The target was the fatty acid kinase subunit A-like middle domain-containing protein from Bacillota, possibly just one domain of it. The site lay mostly across β-strands, where leucines, a valine and a lysine were bordered by acidic residues.

Target sequence: MLEFKYDTQLLIEGEDLDEDVISRYFTENFKGDCLLAVGDEELIKIHFHTNEPWKVLEYCATLGEIYDIVVEDMDRQSRGLKG

Starting minibinder, 65 residues: MSPEELRQILKRYAREVIRIGREQGKSRREIGELFDELFDLKERNQPKTPEEAIALFDGFLESIR

Co-folded model of the target and the binder:
Amino acid sequence: MLEFKYDTQLLIEGEDLDEDVISRYFTENFKGDCLLAVGDEELIKIHFHTNEPWKVLEYCATLGEIYDIVVEDMDRQSRGLKG
Amino acid sequence: MSPEELRQILKRYAREVIRIGREQGKSRREIGELFDELFDLKERNQPKTPEEAIALFDGFLESIR
Repeated sequence: MLEFKYDTQLLIEGEDLDEDVISRYFTENFKGDCLLAVGDEELIKIHFHTNEPWKVLEYCATLGEIYDIVVEDMDRQSRGLKG
Repeated sequence: MSPEELRQILKRYAREVIRIGREQGKSRREIGELFDELFDLKERNQPKTPEEAIALFDGFLESIR
């Protein structure tokens, strides 16, 4: 069983985005692993392993428009199932 | 290579992807697709050194020009 089962990826389109601020928020507020938050002030890509992807999406939606949202259950995928 | 080193390299290349896409007149959605491709390339190849990551991502930048 994986510790964090959801591979959560999305794009954030907005203004004055700060990937360091976003990364710190993730670290301080969300339980997870494999955090990547990269981009510029208008477009940031998020990758994060977590058991609570809805919390991640909610926060990111406050920052701008979110899209290309992918949430995949890695625990099911490790069993040869569709996640 | 440390996770922080990889993140810094990805930051540089993500900014280049954005710059190139804007030069080509691509929409924000189209640039987002290039981001997805960059991340997929990283995931599939899992570069272990800064030199491997740089070479891999340089190749990607050349491919989209």

Two binder helices faced this surface. All structures and binding effects described here were predicted, and none was measured. Each mutant was built on the best binder so far, the baseline, and compared with it.

## Mutant 1: position 36

Asparagine went in place of Asp36, on helix 2, which had bridged to target Lys45 while sitting near the like-charged target Asp68. Predicted binding was essentially unchanged, and the baseline stayed. Asn36 hydrogen-bonded to both residues, so relief from repulsion may have offset the lost salt bridge.

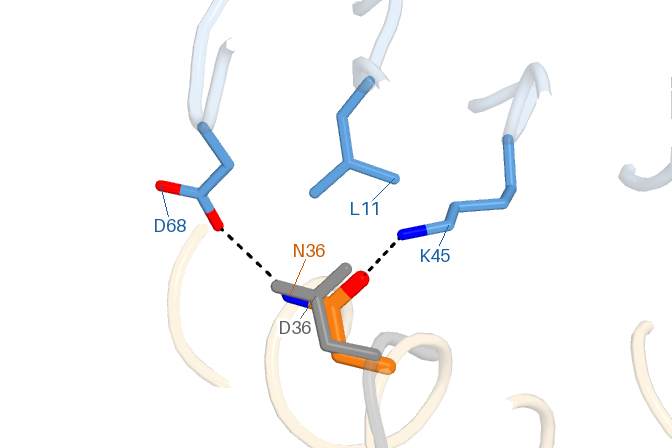
Asparagine (orange) in place of Asp36 (gray), with target Leu11, Lys45 and Asp68 in blue. Each close-up shows one of several predicted models, with close polar atoms joined by dashes; the description keeps to bonds found in a majority of the models.

## Mutant 2: position 14

This mutant had methionine in place of Ala14, a helix 1 residue that only grazed target Val38. It made no appreciable difference to predicted binding and was not kept. Met14 reached target Leu36, Val38 and Lys45, but packing shifted elsewhere, perhaps cancelling the gain.

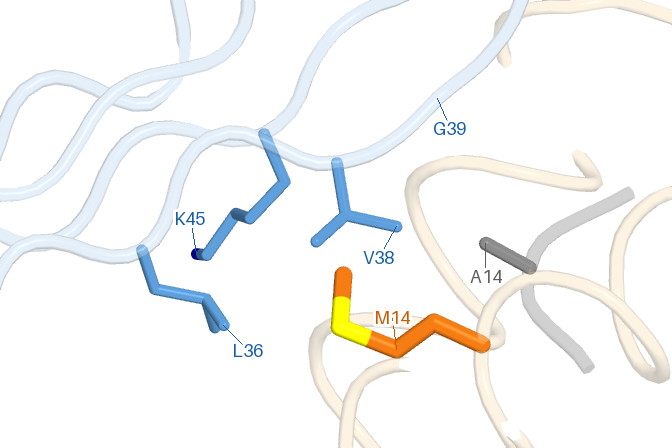
Methionine in place of Ala14, with target Leu36, Val38 and Lys45.

## Mutant 3: positions 15 and 22

Histidine went in place of Arg15, which had brushed target Gly39 and Asp40, and lysine in place of Arg22, which had bridged to target Asp40 and Glu42. The pair was predicted to improve binding and became the baseline. His15 hydrogen-bonded to target Glu19 and the target Gly39 backbone, while Lys22 kept the Asp40 bridge. The new hydrogen bonds were a plausible cause, though neither mutation was tested alone.

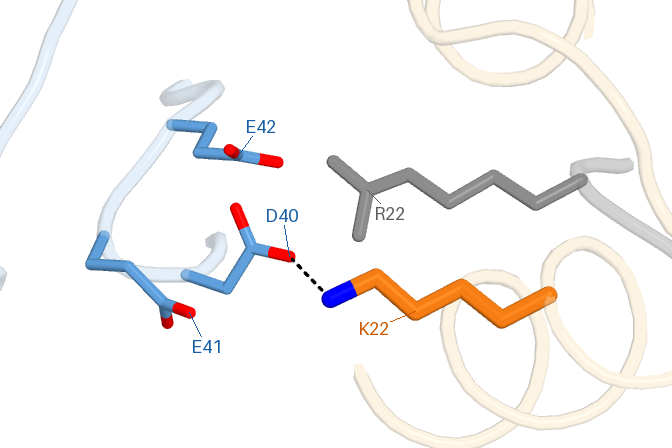
Lysine in place of Arg22, with target Asp40, Glu41 and Glu42.

## Mutant 4: positions 10 and 36

Next came phenylalanine in place of Leu10, which had rested on target Leu36, and glutamate in place of Asp36, which had contacted target Lys45 and Asp68. Together they were predicted to impair binding. Both kept their main partners, but binder Phe35 and Phe39 lost target Leu11 and Val38, respectively. The larger side chains may have disturbed their neighbours without relieving the charge repulsion.

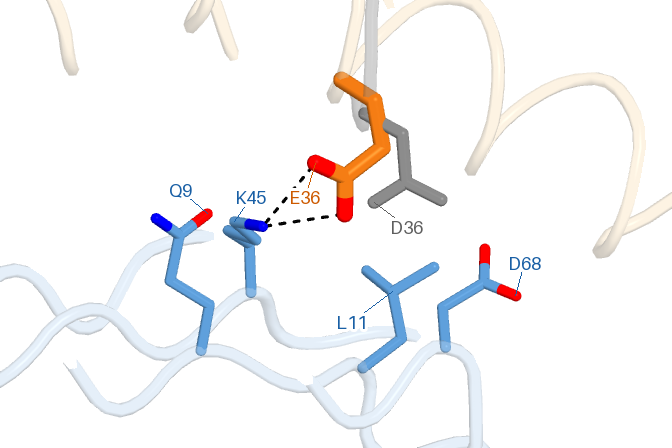
Glutamate in place of Asp36, with target Lys45 and Asp68.

## Mutant 5: positions 35 and 39

Aspartate in place of Phe35 came with methionine in place of Phe39. The first ring had covered target Leu11, Gly39, Leu43 and Lys45, and the second target Leu36, Val38 and Lys45. Predicted binding was severely impaired, and the binder could not be placed reliably. Burying a charge among leucines was probably costly, but the two effects could not be separated.

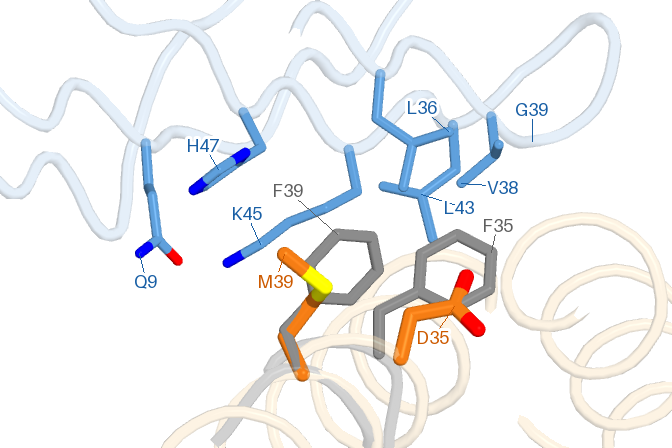
Aspartate in place of Phe35 and methionine in place of Phe39, laid onto the baseline pose near target Leu36, Val38, Leu43 and Lys45.

## Mutant 6: positions 28 and 32

Here tyrosine stood in place of Arg28 and leucine in place of Gly32. The arginine had bridged to target Glu13, leaned on target Glu42 and hydrogen-bonded to the target Gly14 backbone; the glycine had skimmed target Leu11, Leu43 and Tyr67. The mutations were predicted to impair binding greatly. With no trustworthy pose, lost charge pairing and crowding remained only likely explanations.

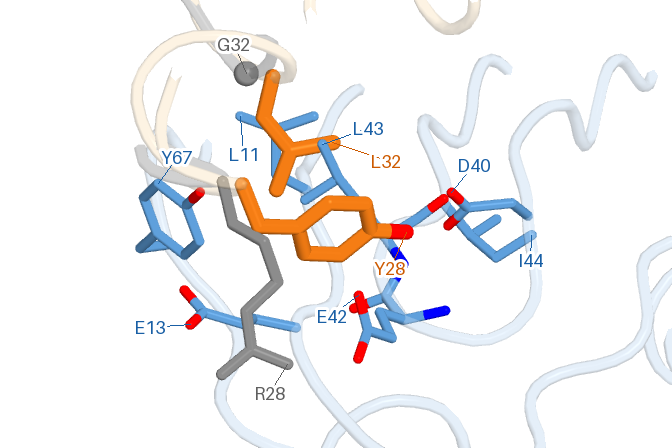
Tyrosine in place of Arg28 and leucine in place of Gly32, laid onto the baseline pose near target Leu11, Glu13, Glu42 and Leu43.

## Mutant 7: positions 7 and 32

Leucine in place of the lightly contacting Gly32 returned, now with aspartate in place of Arg7, which had lain against target Cys34 and Leu36. A large impairment of binding was predicted. Asp7 scarcely reached the target. Leu32 packed against target Leu11 and Leu43, but the binder shifted and its Lys22 lost target Asp40, suggesting that the original pose had little room for leucine.

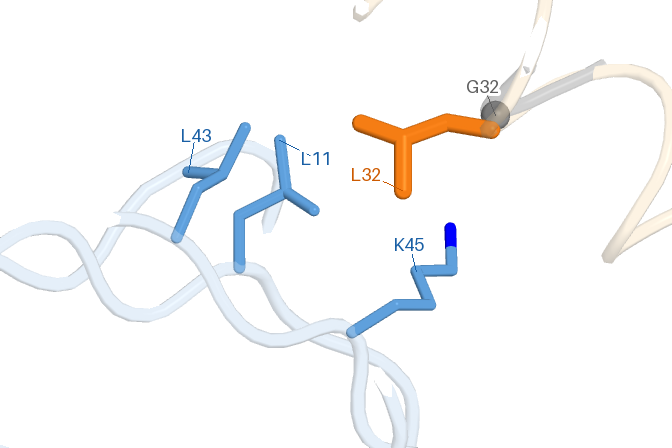
Leucine in place of Gly32, with target Leu11, Leu43 and Lys45 and the old binder laid onto the new pose.

## Mutant 8: position 35

Leucine went in place of Phe35, the ring lying over target Leu11, Gly39, Leu43 and Lys45. This single mutation was predicted to improve binding greatly and was carried forward. Leu35 made only glancing contact with target Leu43 and Lys45, while binder Asp36 gained target Leu11. The contacts did not explain so large a gain; possibly the ring had fitted too tightly.

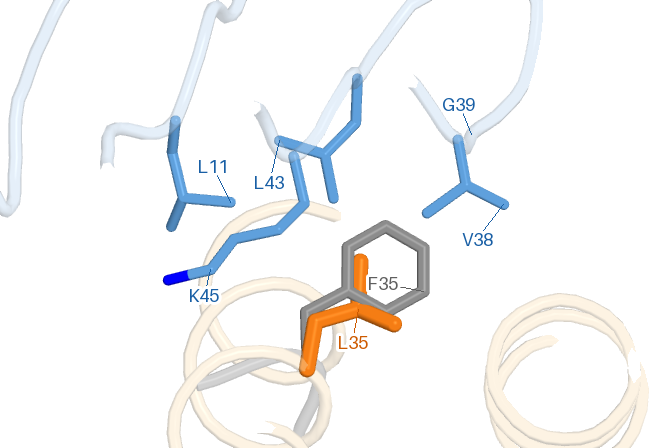
Leucine in place of Phe35, with target Leu11, Leu43 and Lys45.

## Mutant 9: position 39

Lysine was put in place of Phe39, which now touched target Leu36, Val38, Lys45 and His47. It was predicted to impair binding severely. Lys39 held only target Leu36 and His47, the pose moved, and binder His15 lost target Glu19. A flexible cation probably suited neither the hydrophobic patch nor the target's nearby lysine.

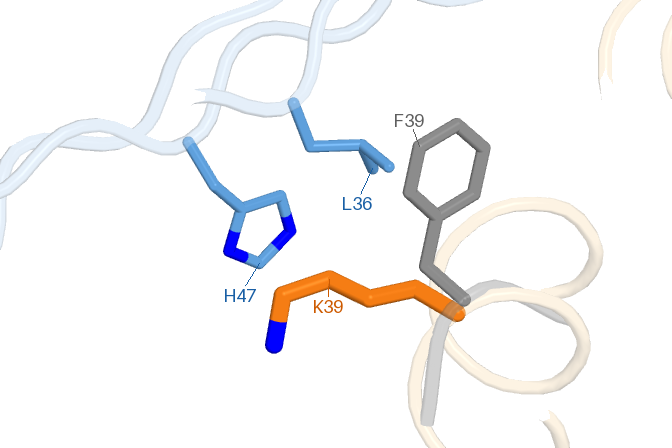
Lysine in place of Phe39, with target Leu36 and His47 and the old binder laid onto the new pose.

## Mutant 10: positions 7 and 22

This mutant carried lysine in place of Arg7, which had touched target Cys34, and tyrosine in place of Lys22, the salt-bridge partner of target Asp40. Predicted binding was impaired. Lys7 found target Leu36 and the target Leu35 backbone, while Tyr22 hydrogen-bonded to Asp40. Giving up a positive charge beside that acidic loop may have outweighed the new contacts.

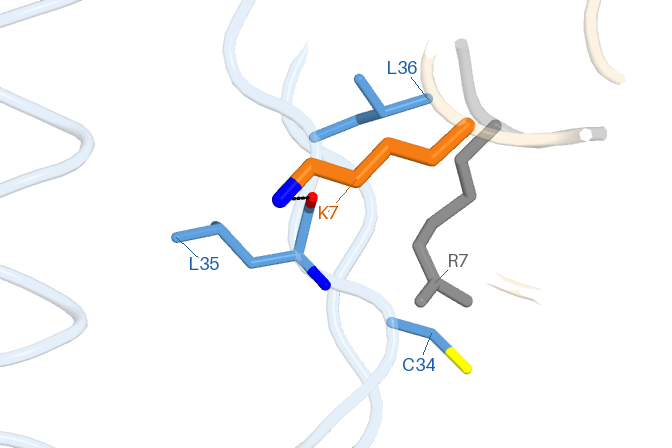
Lysine in place of Arg7, with target Cys34, Leu35 and Leu36.

## Mutant 11: positions 23 and 39

Alanine went in place of Glu23, which had no persistent target contact, and histidine in place of Phe39, on its patch around target Leu36. The prediction was for greatly impaired binding. Ala23 stayed out of contact, and His39 kept target Leu36 and His47 but lost Val38 and Lys45. The smaller, more polar ring was the likelier cause.

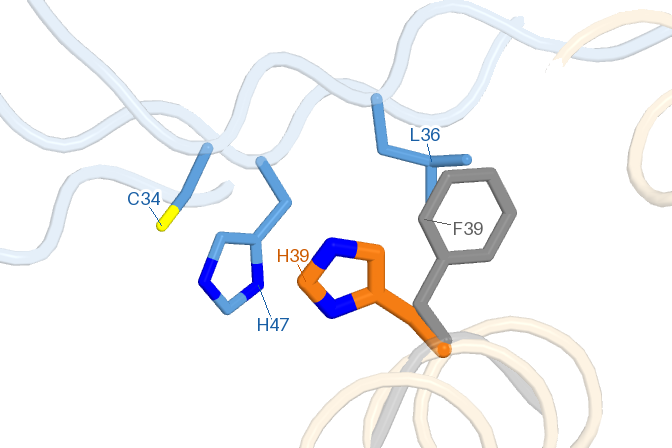
Histidine in place of Phe39, with target Cys34, Leu36 and His47 and the old binder laid onto the new pose.

## Mutant 12: positions 11 and 39

Aspartate in place of Lys11 accompanied serine in place of Phe39; both old residues had packed against target Leu36 and Val38. These mutations were predicted to impair binding sharply. Asp11 still touched Val38 but lay near target Glu19, and Ser39 hardly reached the surface. Repulsion and lost packing probably both contributed.

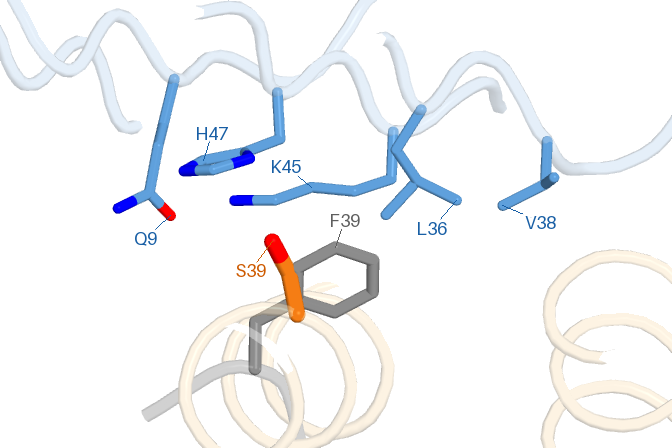
Serine in place of Phe39, with target Gln9, Leu36, Val38, Lys45 and His47.

## Mutant 13: positions 39 and 42

Tryptophan stood in place of Phe39, over the same patch, and glutamine in place of Lys42, which had just brushed target His47. Predicted binding suffered a large impairment. Gln42 made no lasting contact, and Trp39 retained only target Leu36 and His47, suggesting that the bigger ring could not settle where phenylalanine had.

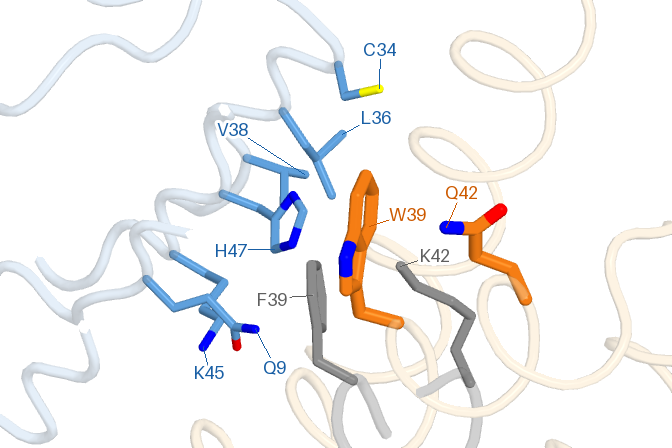
Tryptophan in place of Phe39 and glutamine in place of Lys42, with target Leu36, Val38, Lys45 and His47.

## Mutant 14: positions 36 and 39

Asparagine in place of Asp36, then touching target Leu11, Lys45 and Asp68, was combined with histidine in place of Phe39, which shared that lysine. The combination was predicted to impair binding greatly. Asn36 hydrogen-bonded to target Lys45 and Asp68, while His39 lost target Leu36 and Val38. Since asparagine had earlier been neutral, suspicion fell on histidine.

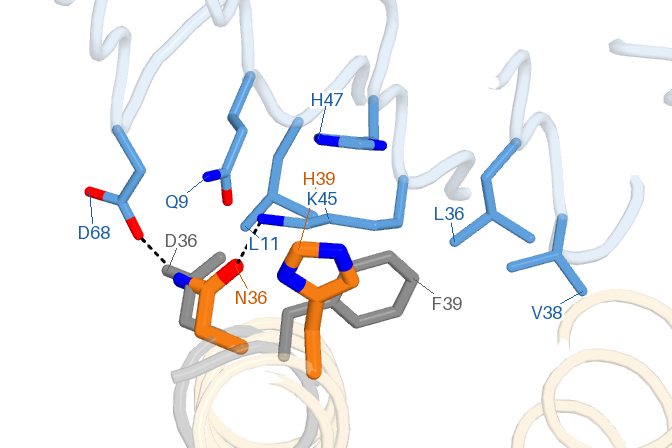
Asparagine in place of Asp36 and histidine in place of Phe39, with target Leu36, Lys45, His47 and Asp68.

## Mutant 15: position 15

Asparagine went in place of His15, which had hydrogen-bonded to target Glu19 and rested on target Val38. This alone was predicted to impair binding severely. Asn15 lost both contacts and merely grazed target Gly39. It apparently lacked the reach and ring surface to do both jobs.

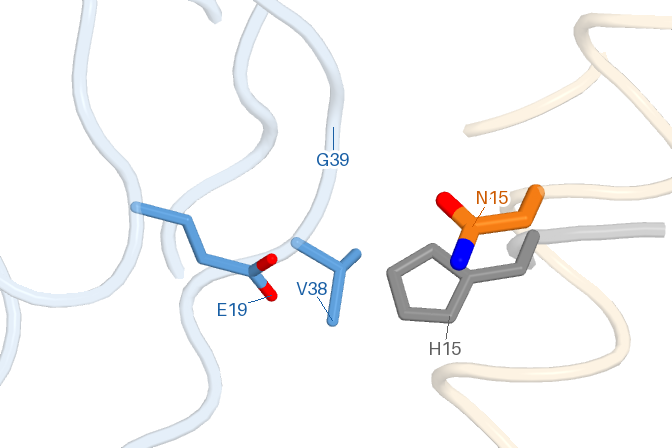
Asparagine in place of His15, with target Glu19, Val38 and Gly39.

## Mutant 16: positions 14 and 36

Methionine in place of Ala14, by now packed against target Val38, joined asparagine in place of Asp36, the neighbour of target Leu11, Lys45 and Asp68. Binding was predicted to improve, and both were kept. Met14 spanned target Leu36, Val38 and Lys45, Asn36 hydrogen-bonded to target Lys45 and Asp68, and binder Phe39 traded target Val38 for Gln9. Each mutation had been neutral in the starting design, so the added packing and relieved repulsion may have needed each other or the intervening mutations.

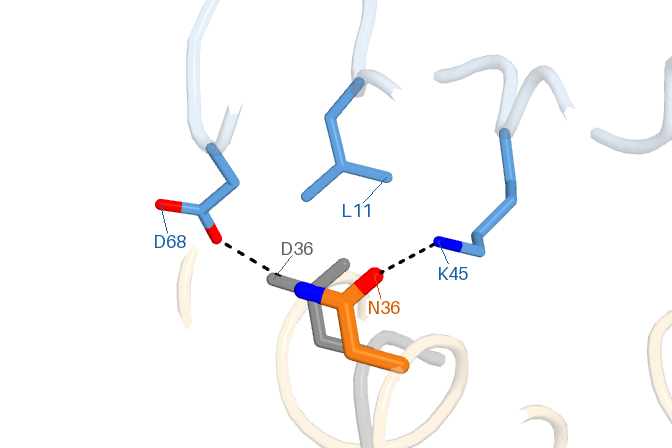
Asparagine in place of Asp36, with target Leu11, Lys45 and Asp68.

## The best design and what the predictions favored

Mutant 16 was the best overall, with predicted binding greatly improved over the start. It carried Met14, His15, Lys22, Leu35 and Asn36.

Final sequence: MSPEELRQILKRYMHEVIRIGKEQGKSRREIGELLNELFDLKERNQPKTPEEAIALFDGFLESIR

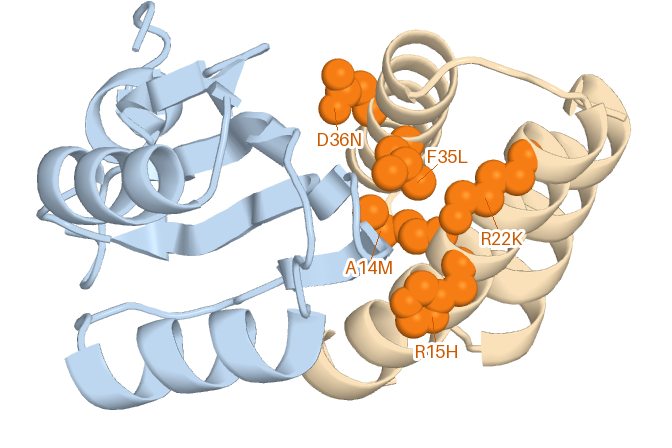
The final complex, with the target pale blue, the binder pale orange and side chains that differ from the start as orange spheres.

The predictions favored hydrophobic side chains of carefully matched size over the target's strands: binder Leu10, Met14 and Phe39 around target Leu36, binder Ile31 on target Leu43, and leucine rather than phenylalanine at binder position 35. Every mutant lacking Phe39 fared far worse, although only lysine was tested there alone.

Around that core, they favored partners for the acidic rim: binder Lys11 and His15 for target Glu19, binder Lys22 for target Asp40, and binder Arg28 for target Glu13. Alongside Met14, a neutral amide at binder position 36 suited target Lys45 and Asp68. They argued against asparagine at binder position 15 and, less certainly because the mutations came in pairs, against acids at 7, 11 or 35, tyrosine at 22 or 28, and added bulk at 10, 32 or 36.